Antibody Fv variants against a KGK family protein

The target was a KGK family protein from Nostocales: MSSKFIPLVCDDDVILLQQDTFKISRLKELLSHDIGIKLSREVYNFQCKLSQGSVFNTFARASIGQECIALNEIQLHFIQNCQILRIGGKGWQEGKLKIQVSKSMGDLPIQVDLEFCPDKPDEPESFLDDIRKTISNNTIANTFT

The starting Fv, numbered sequentially along each chain: VH: QVQLQESGPGLVKPSETLSLTCTVSGFLVGFFNLHWVRQAPGKGLEWLGVIYFNEGTTYNTPFTSRLTISVDTSKNQFSLKLSSVTAADTAVYYCARQNFYYLLHWGQGTLVTVSS VL: EIVLTQSPDFQSVTPKEKVTITCRASQSIKKYLHWYQQKPDQSPKLLIKHASELQSGIPSRFSGSGSGTDFTLTINSLEAEDAATYYCQQGQKYPITFGQGTKLEIK

Predicted complex (target, then binder):
């Protein structure tokens, strides 16, 4: 299996997820909205009768011993089976979609990046495949310190 | 119930520092991003800046040299200081709590007049 | 900085009529546009979030639409209490910016 995830940077490429198809730009928008709403939901402490901030705030604060420290950034990724139709490609290609979500303290919208890893190596006729392979991002849970 | 209330002097002399405090209830200041917005008489809303729950700040560009937003977790308050004020700084000042990327909870506002 | 331009600046309206207010952004803000109502001597009140989502407790005669750069606030069957100034606000990036406002008055 090719193990390289390649960034999906062409907004007009199309992803098939289960039974639904999306342009890359539309999928980023929908994911940004859904995940952003989930991260912004308030966490209410019924014992104290006080809001304790958003879901994001609960992950961005860590209790370590007697200290409570703020973490500056959250990175998450999700992997889904998909098919992709790339502009200038050879039709539908099966593989895995990596959805990378980043949120830091100073960002208004969350950052959503999409990558694709084919289940089978590309055919030799794709003249850009070997030179377009992108190193997979190993920093899935990076923290900024 | 979430409430925010601005307080401070209503009159400030030119070249002095405008200082306001926002007192909150129903939440803790250390858990939210908190904003200041102002409105000159008869004019629109102008965003001044935000303090994040980690006490980092982002200020609107015209104010970066004059504006300080700070938080006092022991008093459950956050504050605005605007130095070197002129008559152009006369406005109603609002504090607000961010929900997602919009401002859901606002104080009632306090008028600050800059006049000799 | 993202500039938001509202239209019209002012409108005198008759009760029960439909009112349309527009907001145009200088660059794409996707759906990160929010609408506020401000009545005289009051603080702003959130009406619409994310271009089209009605805030809890806001009457259903208010609606929003749009994405990218062009957005619309609609008031179906205007009521006298809707006399106010309306602002759009973008949440795409700092600095947060507001439109210049649209003042509605009752004829």
């Amino acid at each position: 299996m090719s193990s390289k995830f390649i960034p999906l940077v062409c907004d007009d490429d199309v992803i098939l997820l289960q039974q639904d198809t999306f342009k890359i730009s539309r999928l980023k928008e929908l994911l940004s909205h859904d995940i952003g709403i989930k991260l912004s939901r308030e966490v209410y402490n019924f014992q104290c009768k006080l809001s304790q901030g958003s879901v994001f705030n609960t992950f961005a604060r860590a209790s370590i011993g007697q200290e409570c420290i703020a973490l500056n950034e959250i990175q998450l990724h999700f992997i889904q089976n998909c098919q992709i139709l790339r502009i200038g490609g050879k039709g539908w290609q099966e593989g895995k979609l990596k959805i990378q979500v980043s949120k830091s303290m100073g960002d208004l919208p969350i950052q959503v990046d999409l990558e694709f890893c084919p289940d089978k190596p590309d055919e030799p006729e794709s003249f850009l495949d070997d030179i377009r392979k992108t190193i997979s991002n190993n920093t899935i849970a990076n923290t900024f310190t | 119930q979430v409430q925010l209330q601005e307080s401070g002097p209503g009159l400030v002399k030119p070249s002095e520092t405008l200082s306001l405090t926002c007192t909150v209830s129903g939440f803790l200041v250390g858990f939210f991003n908190l904003h200041w917005v102002r409105q000159a008489p008869g004019k629109g809303l102008e965003w001044l800046g935000v303090i994040y729950f980690n006490e980092g700040t982002t200020y609107n560009t015209p104010f970066t040299s004059r504006l300080t937003i700070s938080v006092d977790t022991s008093k459950n308050q956050f504050s605005l200081k605007l130095s070197s004020v002129t008559a152009a700084d006369t406005a109603v000042y609002y504090c607000a709590r961010q929900n997602f990327y919009y401002l859901l909870h606002w104080g009632q506002g306090t008028l600050v007049t800059v006049s000799s | 900085e993202i500039v938001l331009t509202q239209s019209p600046d002012f409108q005198s309206v008759t009760p029960k009529e439909k009112v349309t207010i527009t907001c145009r952004a200088s660059q794409s803000i996707k759906k990160y546009l929010h609408w506020y109502q401000q009545k005289p001597d009051q603080s702003p009140k959130l009406l619409i979030k994310h271009a089209s989502e009605l805030q809890s407790g806001i009457p259903s005669r208010f609606s929003g639409s749009g994405s990218g750069t062009d957005f619309t606030l609609t008031i179906n069957s205007l009521e006298a209490e809707d006399a106010a100034t309306y602002y759009c606000q973008q949440g795409q990036k700092y600095p947060i910016t507001f439109g210049q406002g649209t003042k509605l008055e009752i004829k």

All structures and binding outcomes here came from computation, and none was measured.

Mutant 1. VH G26→A with VL G91→M was predicted to diminish binding sharply. The VH glycine had lightly touched target L50 and S51, and the VL glycine target L108 and P109. The mutant could not be placed reliably on the target, so there were no new contacts to show which replacement did the harm. The starting design remained the current lead.

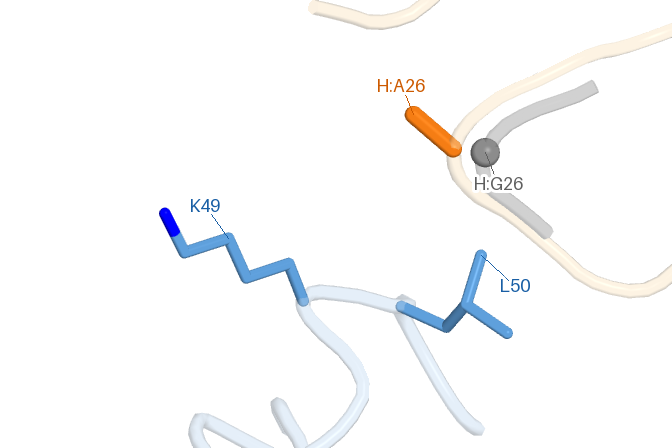
VH G26→A beside target K49 and L50, with the old side chain gray, the new one orange and target residues blue. Each close-up shows one of several predicted models, with close polar atoms joined by dashes; a bond that most other predictions lack is treated as absent in the text.

Mutant 2. With VH F27→L, predicted affinity fell steeply. This CDR-H1 phenylalanine had only grazed target L50 and S51, too little to explain the loss, and the mutant gave no trustworthy complex. The ring may have supported the loop's shape in a way leucine could not, and it was retained.

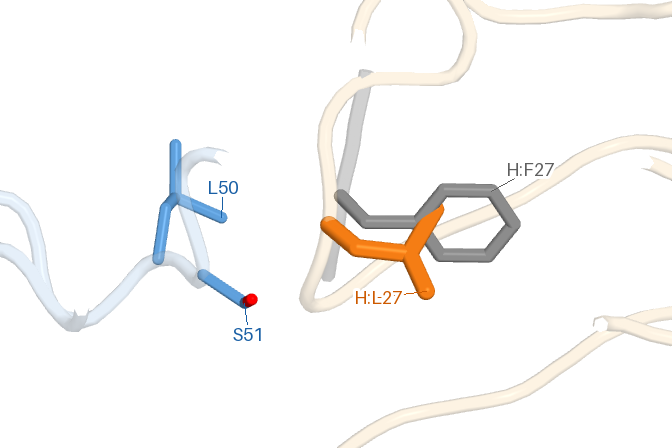
VH F27→L beside target L50 and S51.

Mutant 3. VH F31→G with VL K31→N made the modelled interaction stronger. Glycine gave up the ring's packing against target Q52, G53 and R61, but kept the backbone hydrogen bond to N57 and added one to the backbone of S54. Nearby, VH L28 gained a backbone bond with target S51 and packing on Q52, while VH F32 reached target E42. Removing the ring probably let CDR-H1 settle against this target strand. VL N31, like the lysine, only brushed target E29. Both replacements entered the current lead.

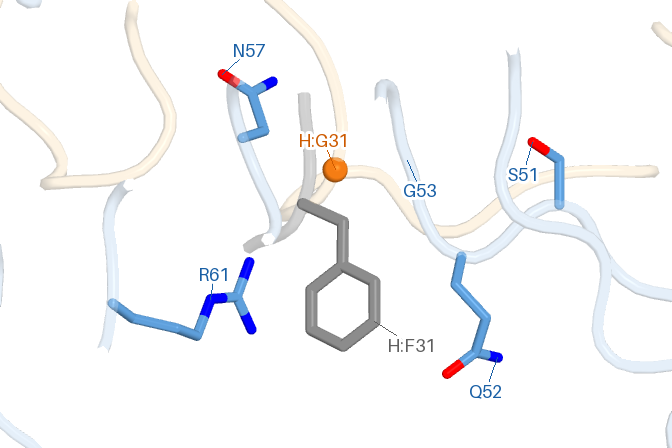
VH F31→G with target S51, Q52, G53, N57 and R61.

Mutant 4. VH L28→S left computed binding about level and was not kept. Serine lost the leucine's packing on target L50 and Q52, and VH G30 and F53 lost contacts with target R61. The backbone bond to target S51 survived, suggesting that the main chain mattered more here than the side chain.

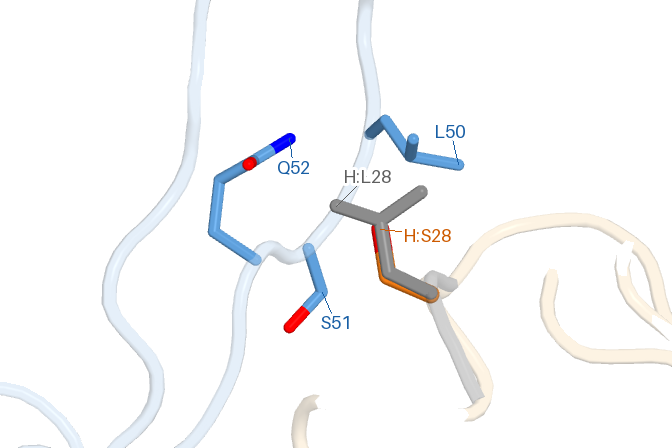
VH L28→S with target L50, S51 and Q52.

Mutant 5. After VH G26→Q and VH Y52→L, predicted affinity hardly moved, and the current lead stood. Glutamine preserved the backbone bond that VH G26 now made with target S51. Leucine in CDR-H2 still lay against target M105, though no longer G106. Tolerance of glutamine cast suspicion on VL G91→M in the first mutant, although the backgrounds differed.

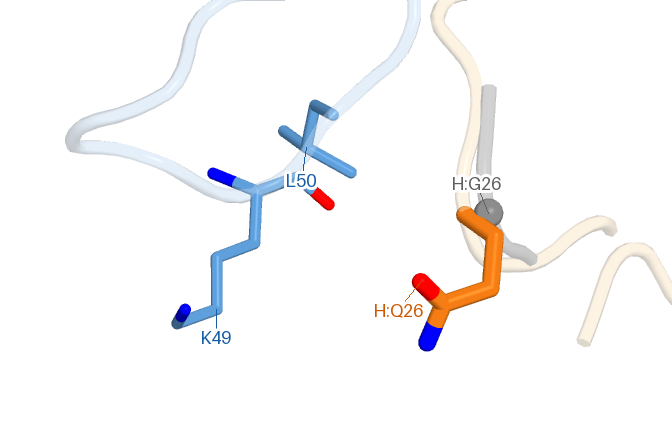
VH G26→Q beside target K49 and L50.

Mutant 6. VL Y32→F made no appreciable difference to the modelled interaction and was set aside. Either ring rested on target P109, a common pairing of aromatic and proline, so the hydroxyl appeared dispensable. Elsewhere, VH F27 gained packing on target S51 while VL H50 lost it on target H33.

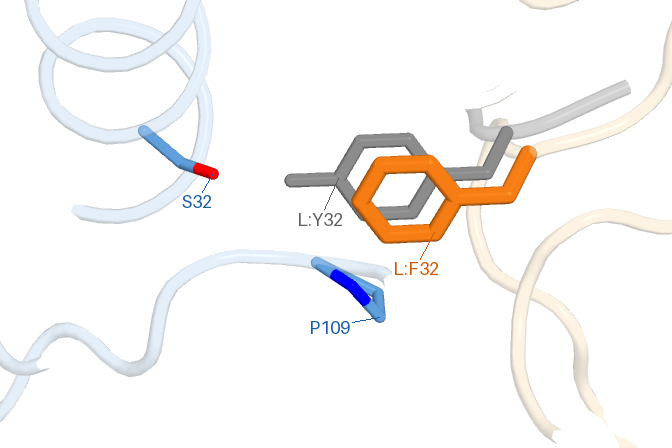
VL Y32→F with target S32 and P109.

Mutant 7. VH F53→A with VH F100→Y was predicted to boost binding. In CDR-H2, alanine kept contact with target N57 but shed the ring's packing on A60, R61 and M105. Target R61 instead formed a hydrogen bond to the VH A53 backbone and a salt bridge with VH E55, while releasing VH G30. Polar partners may have suited that arginine better than a phenyl ring. In CDR-H3, tyrosine still lay on the target helix at G36, I37 and S40, but no longer at H33. Neither replacement was tested alone, and both joined the current lead.

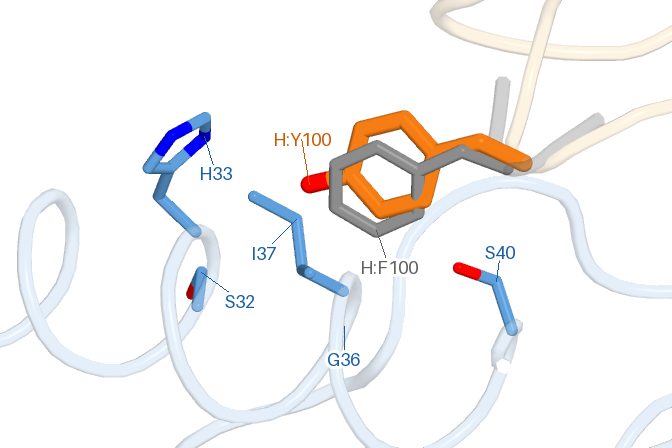
VH F100→Y with target S32, H33, G36, I37 and S40.

Mutant 8. With VH E55→Q and VL Q92→M, computed binding was essentially unchanged, so neither was adopted. Neutral glutamine reduced the salt bridge with target R61 to a glancing contact, which suggested that the charge pair contributed little. VL M92 stayed as marginal to target L108 and P109 as its predecessor.

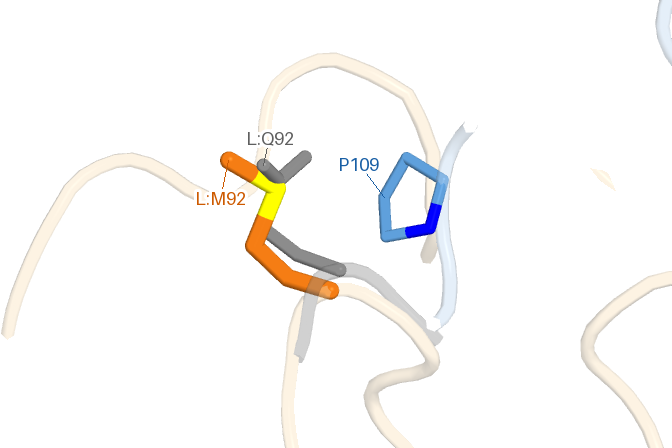
VL Q92→M beside target P109.

Mutant 9. VH N33→T with VH Q98→R held predicted affinity roughly steady, leaving the current lead in place. Threonine kept a faint contact with target N57 and lost one with M105. Arginine packed against target L108, which glutamine had only skimmed, but brought its positive charge near target K103. Packing and repulsion may have offset each other.

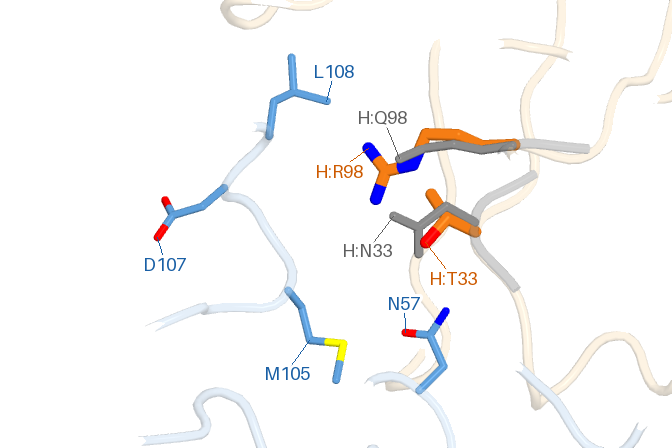
VH Q98→R and VH N33→T with target N57, M105, D107 and L108.

Mutant 10. With VH G31→N and VH Y52→S, the modelled interaction got weaker. Asparagine reached target Q52 and the backbone of S51, but the bond to S54 disappeared, as did the backbone bonds from VH G26 and L28 to target S51. Serine traded packing on target M105 and G106 for a hydrogen bond to the M105 backbone. Disturbed pairing with the strand was a plausible cause, though the lost ring could have contributed. Both replacements were dropped.

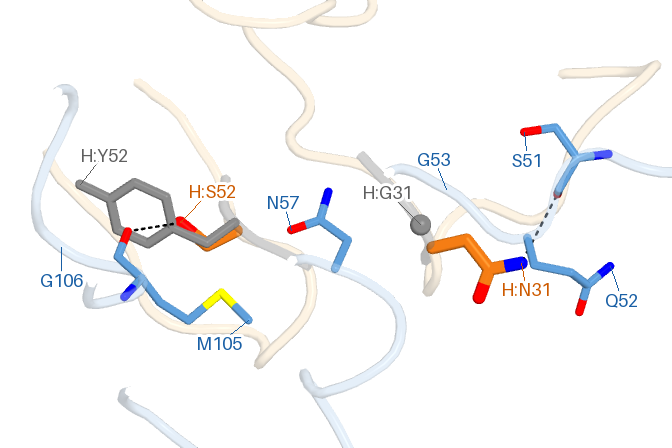
VH G31→N and VH Y52→S with target S51, Q52, G53, N57, M105 and G106.

Mutant 11. VH G31→A on its own sent computed binding down. Alanine touched target Q52 and kept the bond to N57, but lost the backbone bond with S54. VH F27 and L28 also lost their packing on target S51 and Q52, respectively. Even a methyl group seemed too much for this close approach, and the current lead kept glycine.

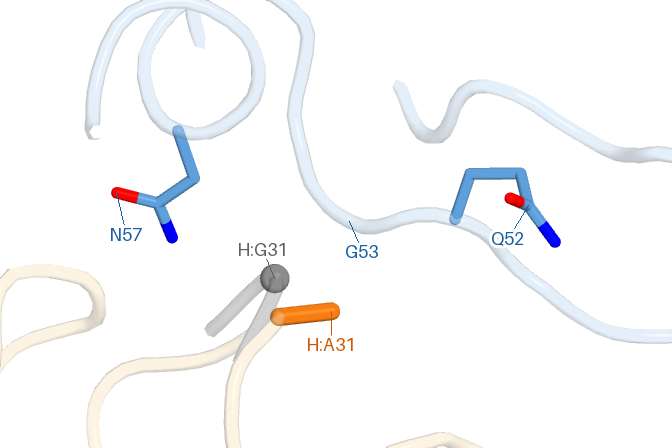
VH G31→A with target Q52, G53 and N57.

Mutant 12. With VH Y101→T, predicted affinity rose. Threonine surrendered the tyrosine's hydrogen bonds to the backbone of target L108 and I110, yet still packed against L108 and P109. Around it, VH Y100 exchanged contact with target I37 for P109, VL I96 reached target L108, and VL E53 regained a hydrogen bond to target H33. The smaller residue probably let both chains fit more closely around the target loop. This mutant became the current lead.

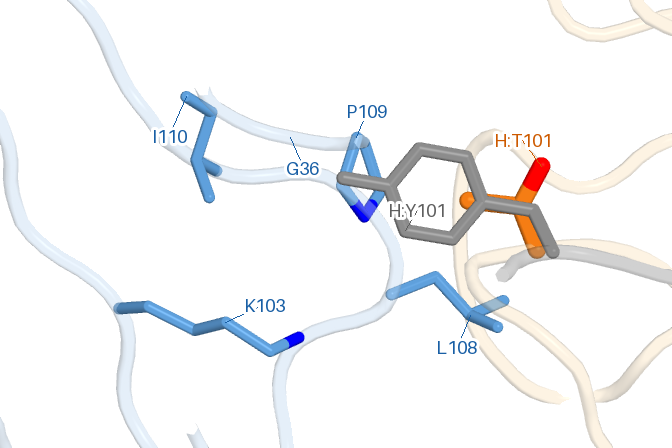
VH Y101→T with target G36, K103, L108, P109 and I110.

Mutant 13. VH T101→V left the modelled interaction much as it was. Valine has nearly the shape of threonine and made the same contacts with target L108 and P109, so compact size appeared to count for more than the hydroxyl. Threonine stayed.

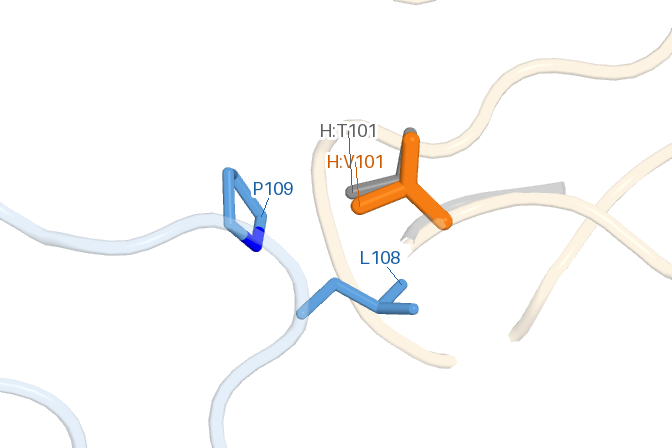
VH T101→V with target L108 and P109.

Mutant 14. VH G31→Y with VL K93→N was predicted to diminish binding, and the pair was discarded. Tyrosine lay on target Q52 and G53, but the backbone bond to S54 was again missing. Both lysine and asparagine made only slight contact with target L108, so the VH replacement was the likelier cause, in line with the alanine result.

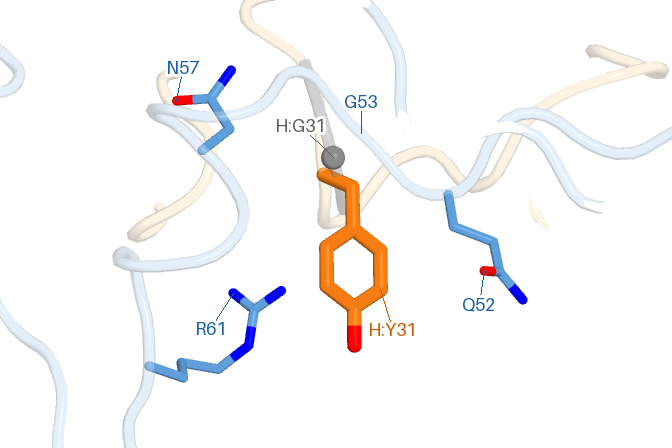
VH G31→Y with target Q52, G53, N57 and R61.

Mutant 15. After VH Y52→W and VL G91→Y, computed binding went down. Tryptophan covered target M105 and G106 as tyrosine had. The new VL ring packed on target L108, where glycine had scarcely reached, while VH T101 lost its packing on target L108 and P109, and VH Y100 on P109. The VL ring may have crowded CDR-H3 away, although the two replacements were not separated. Neither was kept.

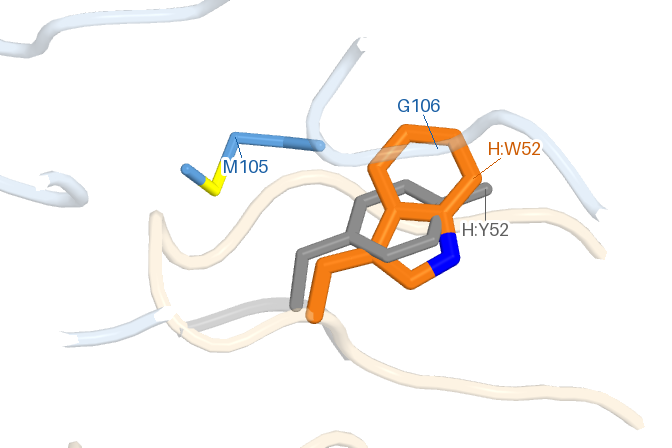
VH Y52→W with target M105 and G106.

The best design overall was mutant 12, carrying VH F31→G, F53→A, F100→Y and Y101→T together with VL K31→N. Its interface was modelled with confidence, and its predicted affinity stood far above that of the start.

Its sequence: VH: QVQLQESGPGLVKPSETLSLTCTVSGFLVGGFNLHWVRQAPGKGLEWLGVIYANEGTTYNTPFTSRLTISVDTSKNQFSLKLSSVTAADTAVYYCARQNYTYLLHWGQGTLVTVSS VL: EIVLTQSPDFQSVTPKEKVTITCRASQSIKNYLHWYQQKPDQSPKLLIKHASELQSGIPSRFSGSGSGTDFTLTINSLEAEDAATYYCQQGQKYPITFGQGTKLEIK

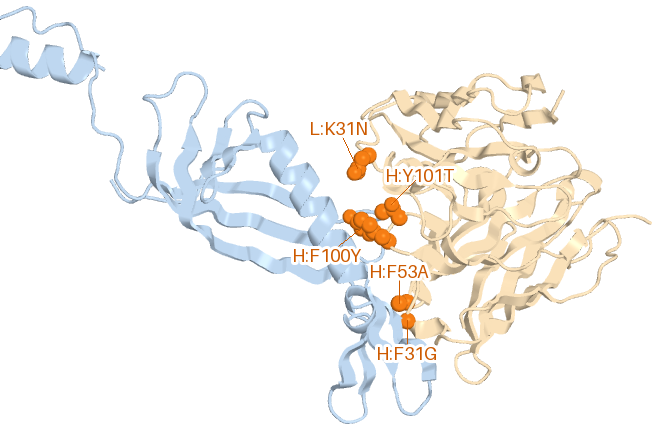
The whole final complex, with the target pale blue, the binder pale orange and side chains that differ from the start as orange spheres.

Against this target, the predictions favored a CDR-H1 whose backbone could bond to target S51, S54 and N57. That called for glycine at VH 31, where every alternative tried lacked the bond to target S54, and for phenylalanine over leucine at VH 27. VH 26 and 28 accepted glutamine and serine with their backbone bonds intact. In CDR-H2, tyrosine or leucine at VH 52 served to cover target M105. Alanine at VH 53, beside target R61, was favored jointly with tyrosine at VH 100, against the target helix.

Around target L108 and P109, the predictions preferred a compact threonine or valine at VH 101 and accepted either tyrosine or phenylalanine at VL 32. The salt bridge from VH R97 to target E42 and the packing by VH F32 and VL Y94 were also part of the interface, but went untested. The changes to avoid were a side chain at VH 31, loss of the VH 27 ring and, less certainly, bulk at VL 91, which was only tried alongside other replacements.